Designing an antibody Fv against a DUF1801 domain-containing protein

The target is a DUF1801 domain-containing protein from the Terrabacteria group. Its binding site spans strands and neighbouring helices and loops, mixing aromatic and methionine side chains with polar and charged ones.

Target sequence: MFETPQQYIESLPEIAQAWMNEFIDYTAAKYPQVPLVMFRQRPMFKFSDKYTEGYVMFTAASTHFTVHSMEFDLVEAMKEKLPKASFGKGSIKVKFNDEAAKPALYEYVDAVMARHGYAEAK

Starting Fv, heavy-chain and light-chain variable domains: VH: QVQLVQSGAEVKKPGASVKVSCKASGYTSSFYFIHWVRQAPGQGLEWMGWILAGTGYANYAQKVQGRVTMTADTSTSTAYMDLRSLRSDDTAVYYCARDDKYRGLNVWGQGTTVTVSS VL: DIVMTQTPLSLSVTPGQPASISCKSSQSVVNILGFSLLYWYLQKPGQPPQLLIYEGSFRASGVPDRFSGSGSGTDFTLKISRVEAEDVGIYYCMQDHETSATFGQGTKVEIK

Structure prediction before any mutation:
Amino acid sequence: MFETPQQYIESLPEIAQAWMNEFIDYTAAKYPQVPLVMFRQRPMFKFSDKYTEGYVMFTAASTHFTVHSMEFDLVEAMKEKLPKASFGKGSIKVKFNDEAAKPALYEYVDAVMARHGYAEAK
Amino acid sequence: QVQLVQSGAEVKKPGASVKVSCKASGYTSSFYFIHWVRQAPGQGLEWMGWILAGTGYANYAQKVQGRVTMTADTSTSTAYMDLRSLRSDDTAVYYCARDDKYRGLNVWGQGTTVTVSS
Amino acid sequence: DIVMTQTPLSLSVTPGQPASISCKSSQSVVNILGFSLLYWYLQKPGQPPQLLIYEGSFRASGVPDRFSGSGSGTDFTLKISRVEAEDVGIYYCMQDHETSATFGQGTKVEIK
Repeated sequence: MFETPQQYIESLPEIAQAWMNEFIDYTAAKYPQVPLVMFRQRPMFKFSDKYTEGYVMFTAASTHFTVHSMEFDLVEAMKEKLPKASFGKGSIKVKFNDEAAKPALYEYVDAVMARHGYAEAK
Repeated sequence: QVQLVQSGAEVKKPGASVKVSCKASGYTSSFYFIHWVRQAPGQGLEWMGWILAGTGYANYAQKVQGRVTMTADTSTSTAYMDLRSLRSDDTAVYYCARDDKYRGLNVWGQGTTVTVSS
Repeated sequence: DIVMTQTPLSLSVTPGQPASISCKSSQSVVNILGFSLLYWYLQKPGQPPQLLIYEGSFRASGVPDRFSGSGSGTDFTLKISRVEAEDVGIYYCMQDHETSATFGQGTKVEIK
């Protein structure tokens, strides 16, 4: 059972830890008003006590990294920018060898935050 | 106490179009889903699609893809479903329902009967 | 599309006795957080559907505790521990795991 974000991240392969830390550090620095909490054994940037009010969440496995939100239409908007990615309901999954995907993944995170009224910290 | 109130019954001929409205009272959030579900006489529920209010983004069931357009006007809290090229098997009661992300269709309109006959 | 299959399609129940309805999906309806995006609705005669169970097992507001949902993955069950006259109608399961939703065929519940 994972009690902290660090415990979850440390359970992952080294390459997955690198991607997780990169996106968590980016998101935490840019949007400090959104807390990183543990929810259902995963670290989640959660907008409210109810996860259905919105979130940004990162997960990873042995070969891929995934950005999750509840903004289904924003996922659709990203499909043309990410020809090698896989898409789910509110999620964008990329393989670790697809470094070229990262700018679009950051754009997706920023779009979700902007929709919920979160602005970049100074 | 969110309520959904739909427009009245319609009688149409094959080949025509119908536009059903669904007005919300109570809450006006920035982003919410309105689903459209129909039920032919004596048949089960058939999902037609949803629209994400506050945006123009919609997703349609494959069976009606190309014949349906769903829109929402957040200034009037009203969603619309426009079904074109009507056929006799489009005869049904059409429901709108609100989706609060992962909590299902927890508020339903009263239904709008659309009859398509020659 | 995910196909939802309900059994039985019809039930006739003596008041006070239990009822059970099965719903099977053609593929998993569980999201990354482990929630089953599986829902149960009751459509009473002459009424719009009403939500009974969301996320596989949680009762909607105002739904009596004689209704319970269970299951995981592809196999789900709605149980009514003691059927009452007001429970008559057609019960539907629905999945909303992907961008598209689908309903089961419905199960008609009647009182003997």

Residues are numbered sequentially along each chain, not by an antibody scheme. All structures and binding effects described here are computed predictions rather than measurements.

1. Is the variant with heavy-chain Y57S and K101R predicted to bind more strongly than the starting design? Prediction: Yes, it appears to bind more strongly. In CDR-H2, Y57 rests against target E76, and the smaller serine keeps that contact while adding a hydrogen bond to it. In CDR-H3, arginine lies against target M70 as lysine does, but also forms a salt bridge with target E71 and a hydrogen bond to the backbone of target T52. Light-chain L33 also gains a backbone hydrogen bond with target R40. The added polar contacts probably help, though neither edit is tested alone. Both are carried forward.

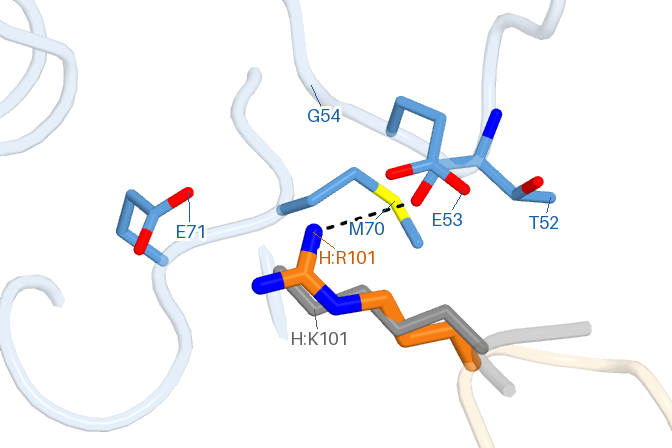
Heavy-chain K101R, with the old side chain in gray, the new one in orange and target residues including T52, M70 and E71 in blue. Each close-up shows one of several predicted models, with close polar atoms joined by dashes; the text follows the consensus of the predictions, so the two can differ.

2. Should the variant with heavy-chain F31D and L52H and light-chain L33D bind worse than the best design so far? Prediction: Yes, far worse. Before the edits, heavy-chain F31 touches target D73 and R115, heavy-chain L52 touches target F72 and D73, and light-chain L33 sits among target F39, M44, Y51 and M57. The variant cannot be placed reliably, so its contacts are unknown. An aspartate in that hydrophobic patch, or beside acidic D73, is plausibly costly, but the effects cannot be separated. The edits are dropped.

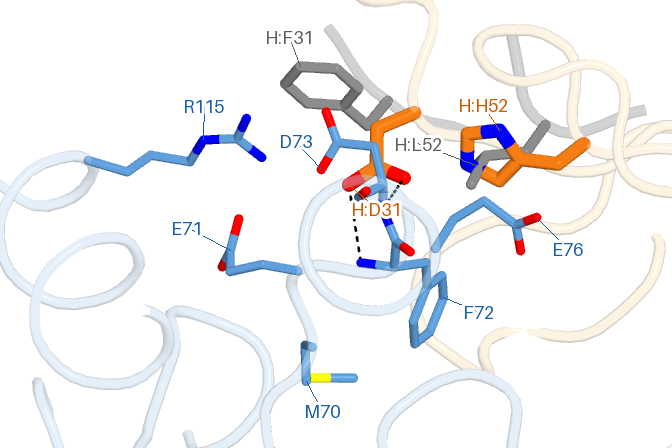
Heavy-chain F31D and L52H, shown with target F72, D73, E76 and R115.

3. Would heavy-chain F31W and R103K, together with light-chain F35K, make the Fv bind less well? Prediction: Yes, far less well. Light-chain F35, in CDR-L1, lies against target F39, R40 and Y51, so lysine would remove an aromatic ring and bring positive charge near an arginine. Tryptophan adds bulk where heavy-chain F31 meets target D73 and R115, while heavy-chain R103K retains a positive charge at a position near target K50. No dependable binding pose emerges to show which matters, and none is kept.

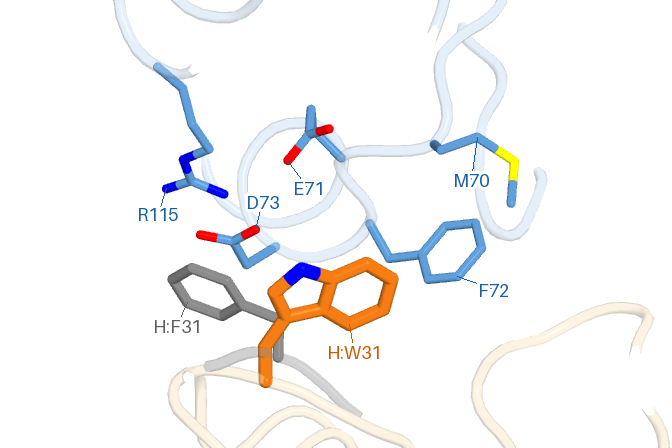
Heavy-chain F31W laid onto the earlier design's pose, with target F72, D73 and R115.

4. Is heavy-chain F33V expected to be beneficial, detrimental or neutral? Prediction: Strongly detrimental. This CDR-H1 phenylalanine presses against target F72 and K89, and with valine the modelled complex becomes uncertain. The short, branched side chain probably cannot fill the space that the ring occupies. Since this is the only edit, the loss can be assigned to this position, and F33 stays.

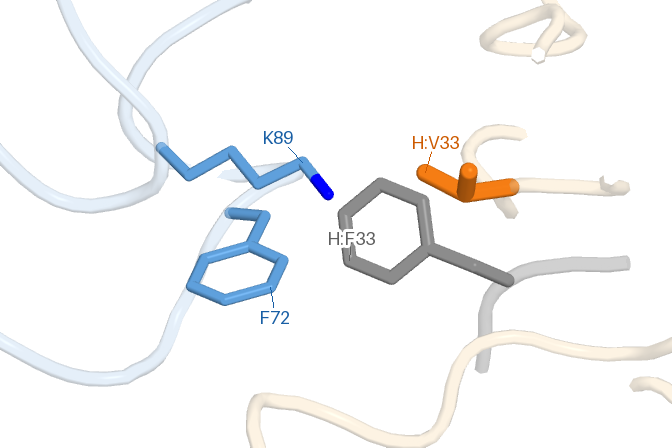
Heavy-chain F33V beside target F72 and K89.

5. How would light-chain I32E change the interaction with the target? Prediction: It would strengthen it. In CDR-L1, I32 only grazes target R42, M57, T59 and H68. Glutamate hydrogen-bonds to target T59, H64 and T66, forms a salt bridge with K93 and makes a backbone hydrogen bond with R42. These strands seem well suited to a carboxylate, offering hydrogen-bond donors next to a positive charge. Other contacts shift too: light-chain L33 leaves target F39 and gains Y55 and H68. The edit is carried forward.

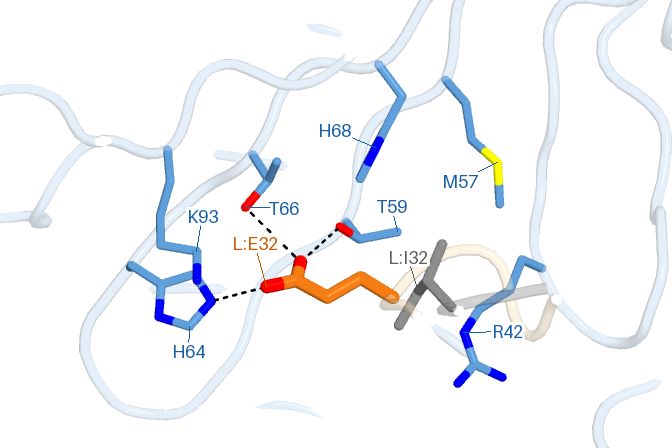
Light-chain I32E with target R42, T59, H64, T66 and K93.

6. How does heavy-chain Y102F change the predicted affinity? Prediction: It probably leaves it unchanged. This CDR-H3 tyrosine contacts target M70. Phenylalanine keeps that contact and also reaches target F72 and K89, while heavy-chain T55 meets target E76. The hydroxyl appears dispensable, yet the extra contacts bring no clear gain. The best design so far keeps Y102.

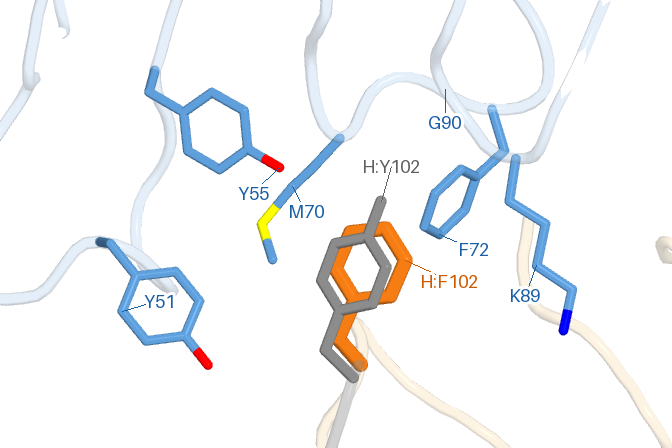
Heavy-chain Y102F with target Y51, M70, F72 and K89.

7. Is the variant with heavy-chain S57T and Y102R and light-chain E32A predicted to bind more strongly? Prediction: No, it appears to bind much more weakly. Alanine cannot make the bonds that light-chain E32 forms with target T59, H64, T66 and K93, a likely cost given step 5. The heavy-chain edits may contribute by adding a methyl group beside target E76 and replacing the ring against target M70 with a charged side chain. The variant has no trustworthy pose, and all its edits are discarded.

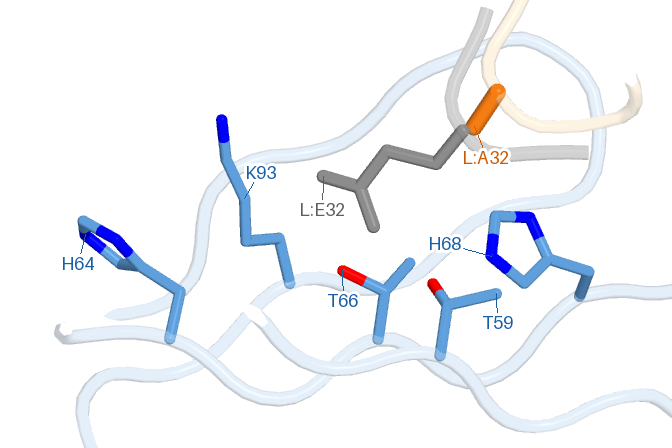
Light-chain E32A with target T59, H64, T66, H68 and K93.

8. Should light-chain E98Y bind worse than the best design so far? Prediction: Yes, worse. In CDR-L3, E98 makes only glancing contact with target G88 and K89, and tyrosine finds no lasting partner. The heavy chain's contacts rearrange: Y102 gains target F72 and the K89 backbone, but W50 loses its packing against target K89, L52 against F72 and S57 against E76. The glutamate may help through longer-range attraction to K89, and it is retained.

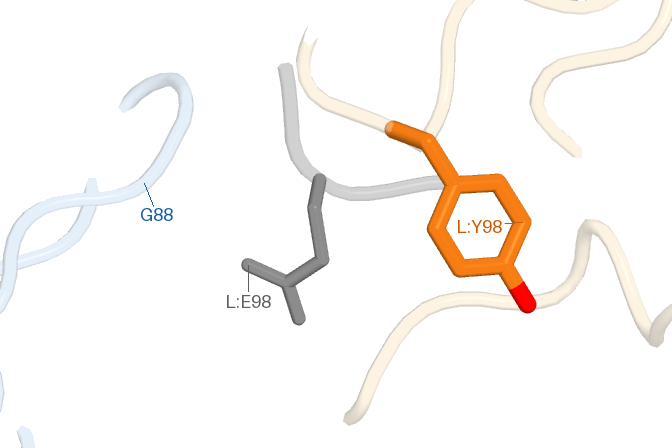
Light-chain E98Y with target G88.

9. Would the light-chain L33M variant bind less well than the best design so far? Prediction: No, it would bind better. Leucine and methionine both nestle against target Y55, M57 and H68, and neighbouring light-chain E32 now also packs against target H64. The flexible, unbranched methionine may fit this surface more comfortably, although such similar contacts explain little. M33 is carried forward.

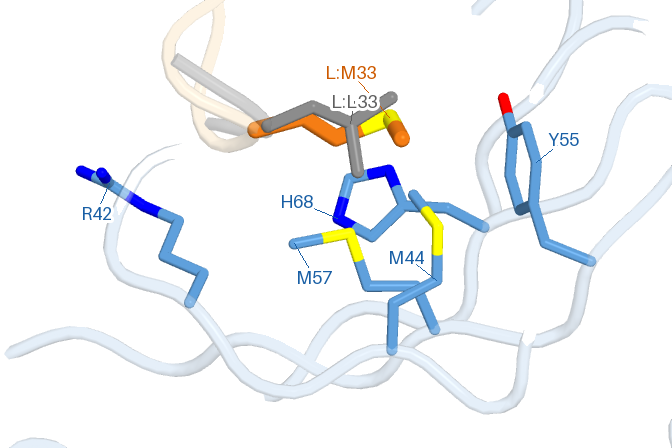
Light-chain L33M with target Y55, M57 and H68.

10. Which label suits light-chain F35Y: beneficial, detrimental or neutral? Prediction: Detrimental. Both rings lie against target F39, R40 and Y51, so the contacts do not account for the difference. One possibility is that the added hydroxyl loses water without finding a hydrogen-bond partner. F35 stays.

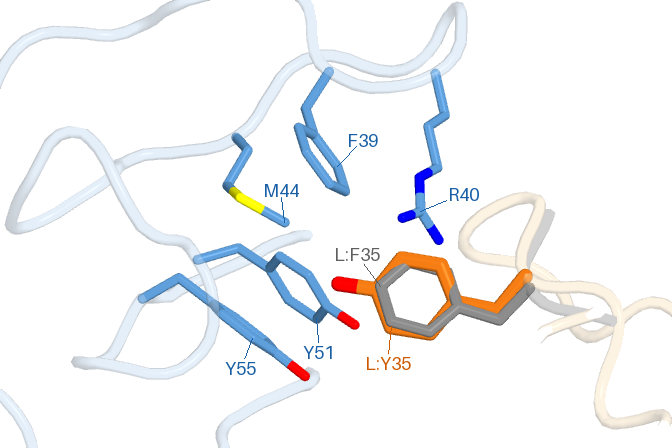
Light-chain F35Y with target F39, R40 and Y51.

11. How would light-chain E55K and T99N change the interaction? Prediction: They would weaken it greatly. In CDR-L2, E55 forms a salt bridge with target R40 and a hydrogen bond with target Y51, whereas T99 in CDR-L3 merely brushes target K89. Charge reversal beside R40 is the likelier cause, but the edits come together and the variant's placement is unresolved. Neither is kept.

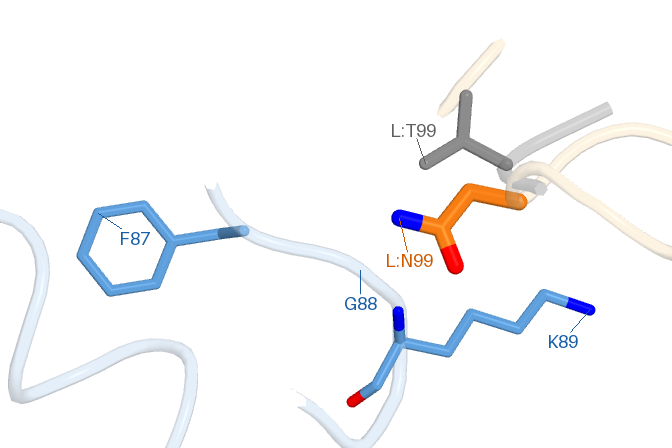
Light-chain T99N laid onto the earlier design's pose, with target F87, G88 and K89.

12. How do heavy-chain F31N, D99E and Y102F change the predicted affinity? Prediction: They probably raise it. F31 leans on target D73, whereas asparagine hydrogen-bonds to the backbone of target M70 and F72 and packs against F72. In CDR-H3, D99 scarcely reaches target K89, but glutamate, longer by a methylene, forms a salt bridge with it. The ring at heavy-chain position 102 moves from target M70 to Y51. Y102F alone is neutral in step 6, which hints that the new polar contacts matter more, though neither is isolated. All three edits are carried forward.

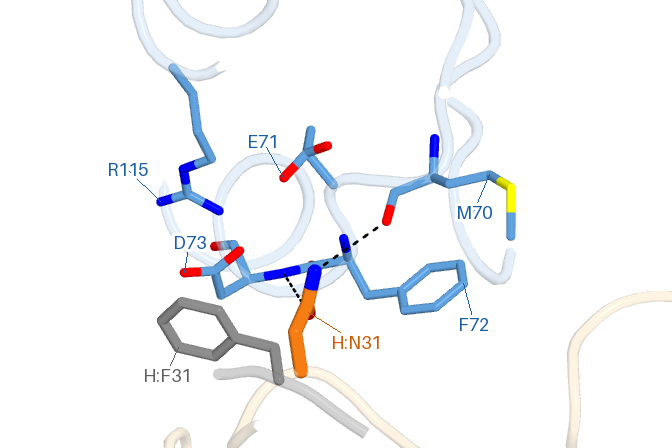
Heavy-chain F31N with target M70, F72 and D73.

13. Is the variant with heavy-chain S57G and R103Q and light-chain G56A predicted to bind more strongly? Prediction: No, it appears comparable. Glycine gives up the serine's hydrogen bond to target E76, and heavy-chain N31 loses its bond to the target M70 backbone. Heavy-chain position 103 only skims target Y51 and T52 either way, and light-chain position 56 makes no consistent contact. The lost bonds may be of modest value, or offset in ways the contacts do not show. The edits are not adopted.

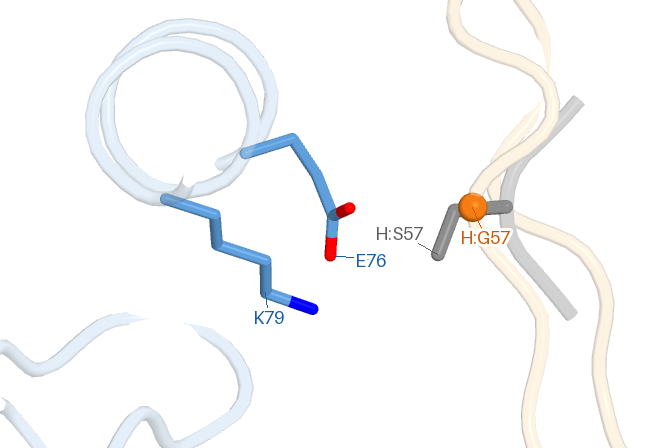
Heavy-chain S57G with target E76 and K79.

14. Should heavy-chain R103K bind worse than the best design so far? Prediction: No, about the same. Lysine preserves the charge and the marginal contact with target Y51 and T52, while heavy-chain R101 gains a hydrogen bond to the target K89 backbone without evident benefit. This suggests that the loss in step 3 comes from the other edits, although the surrounding design differs. R103 stays.

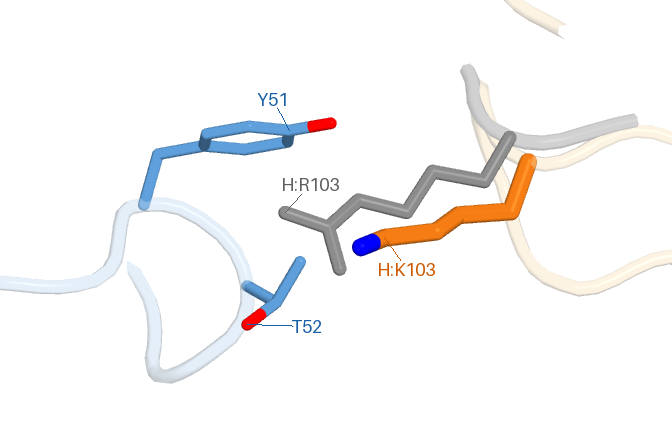
Heavy-chain R103K with target Y51 and T52.

The best design overall comes from step 12 and is predicted to bind far better than the start. It carries heavy-chain F31N, Y57S, D99E, K101R and Y102F, with light-chain I32E and L33M.

Final Fv: VH: QVQLVQSGAEVKKPGASVKVSCKASGYTSSNYFIHWVRQAPGQGLEWMGWILAGTGSANYAQKVQGRVTMTADTSTSTAYMDLRSLRSDDTAVYYCAREDRFRGLNVWGQGTTVTVSS VL: DIVMTQTPLSLSVTPGQPASISCKSSQSVVNEMGFSLLYWYLQKPGQPPQLLIYEGSFRASGVPDRFSGSGSGTDFTLKISRVEAEDVGIYYCMQDHETSATFGQGTKVEIK

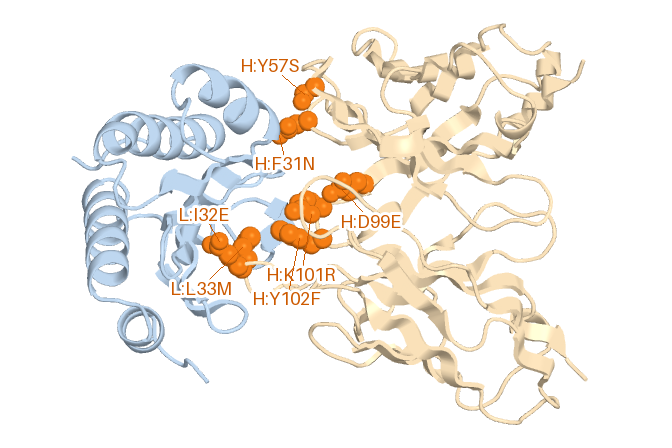
The whole final complex, with the target in pale blue, the binder in pale orange and side chains that differ from the start as orange spheres.

On the light chain, the predictions favor glutamate at position 32 for target T59, H64, T66 and K93, and hydrophobic methionine at 33 for target Y55, M57 and H68. They also favor phenylalanine at 35 against target F39, R40 and Y51, and glutamate at 98 near K89. Single edits support each of these choices, while the evidence for an acid at 55, facing target R40, is less direct.

On the heavy chain, they favor keeping the ring of F33 against target F72 and K89, with that lysine also paired to heavy-chain E99 and light-chain D96. Combined edits point to a small hydrogen-bonding side chain at heavy-chain 31, the longer acid at 99 and arginine at 101, although R101 ends up against target M70, F72 and like-charged K89, without its earlier salt bridge. Heavy-chain 102 accepts either tyrosine or phenylalanine, and 57 and 103 tolerate some change. The predictions argue against shrinking heavy-chain F33, adding polarity or charge at light-chain 33 and 35, and removing or reversing the acids that face target R40, K89 and K93.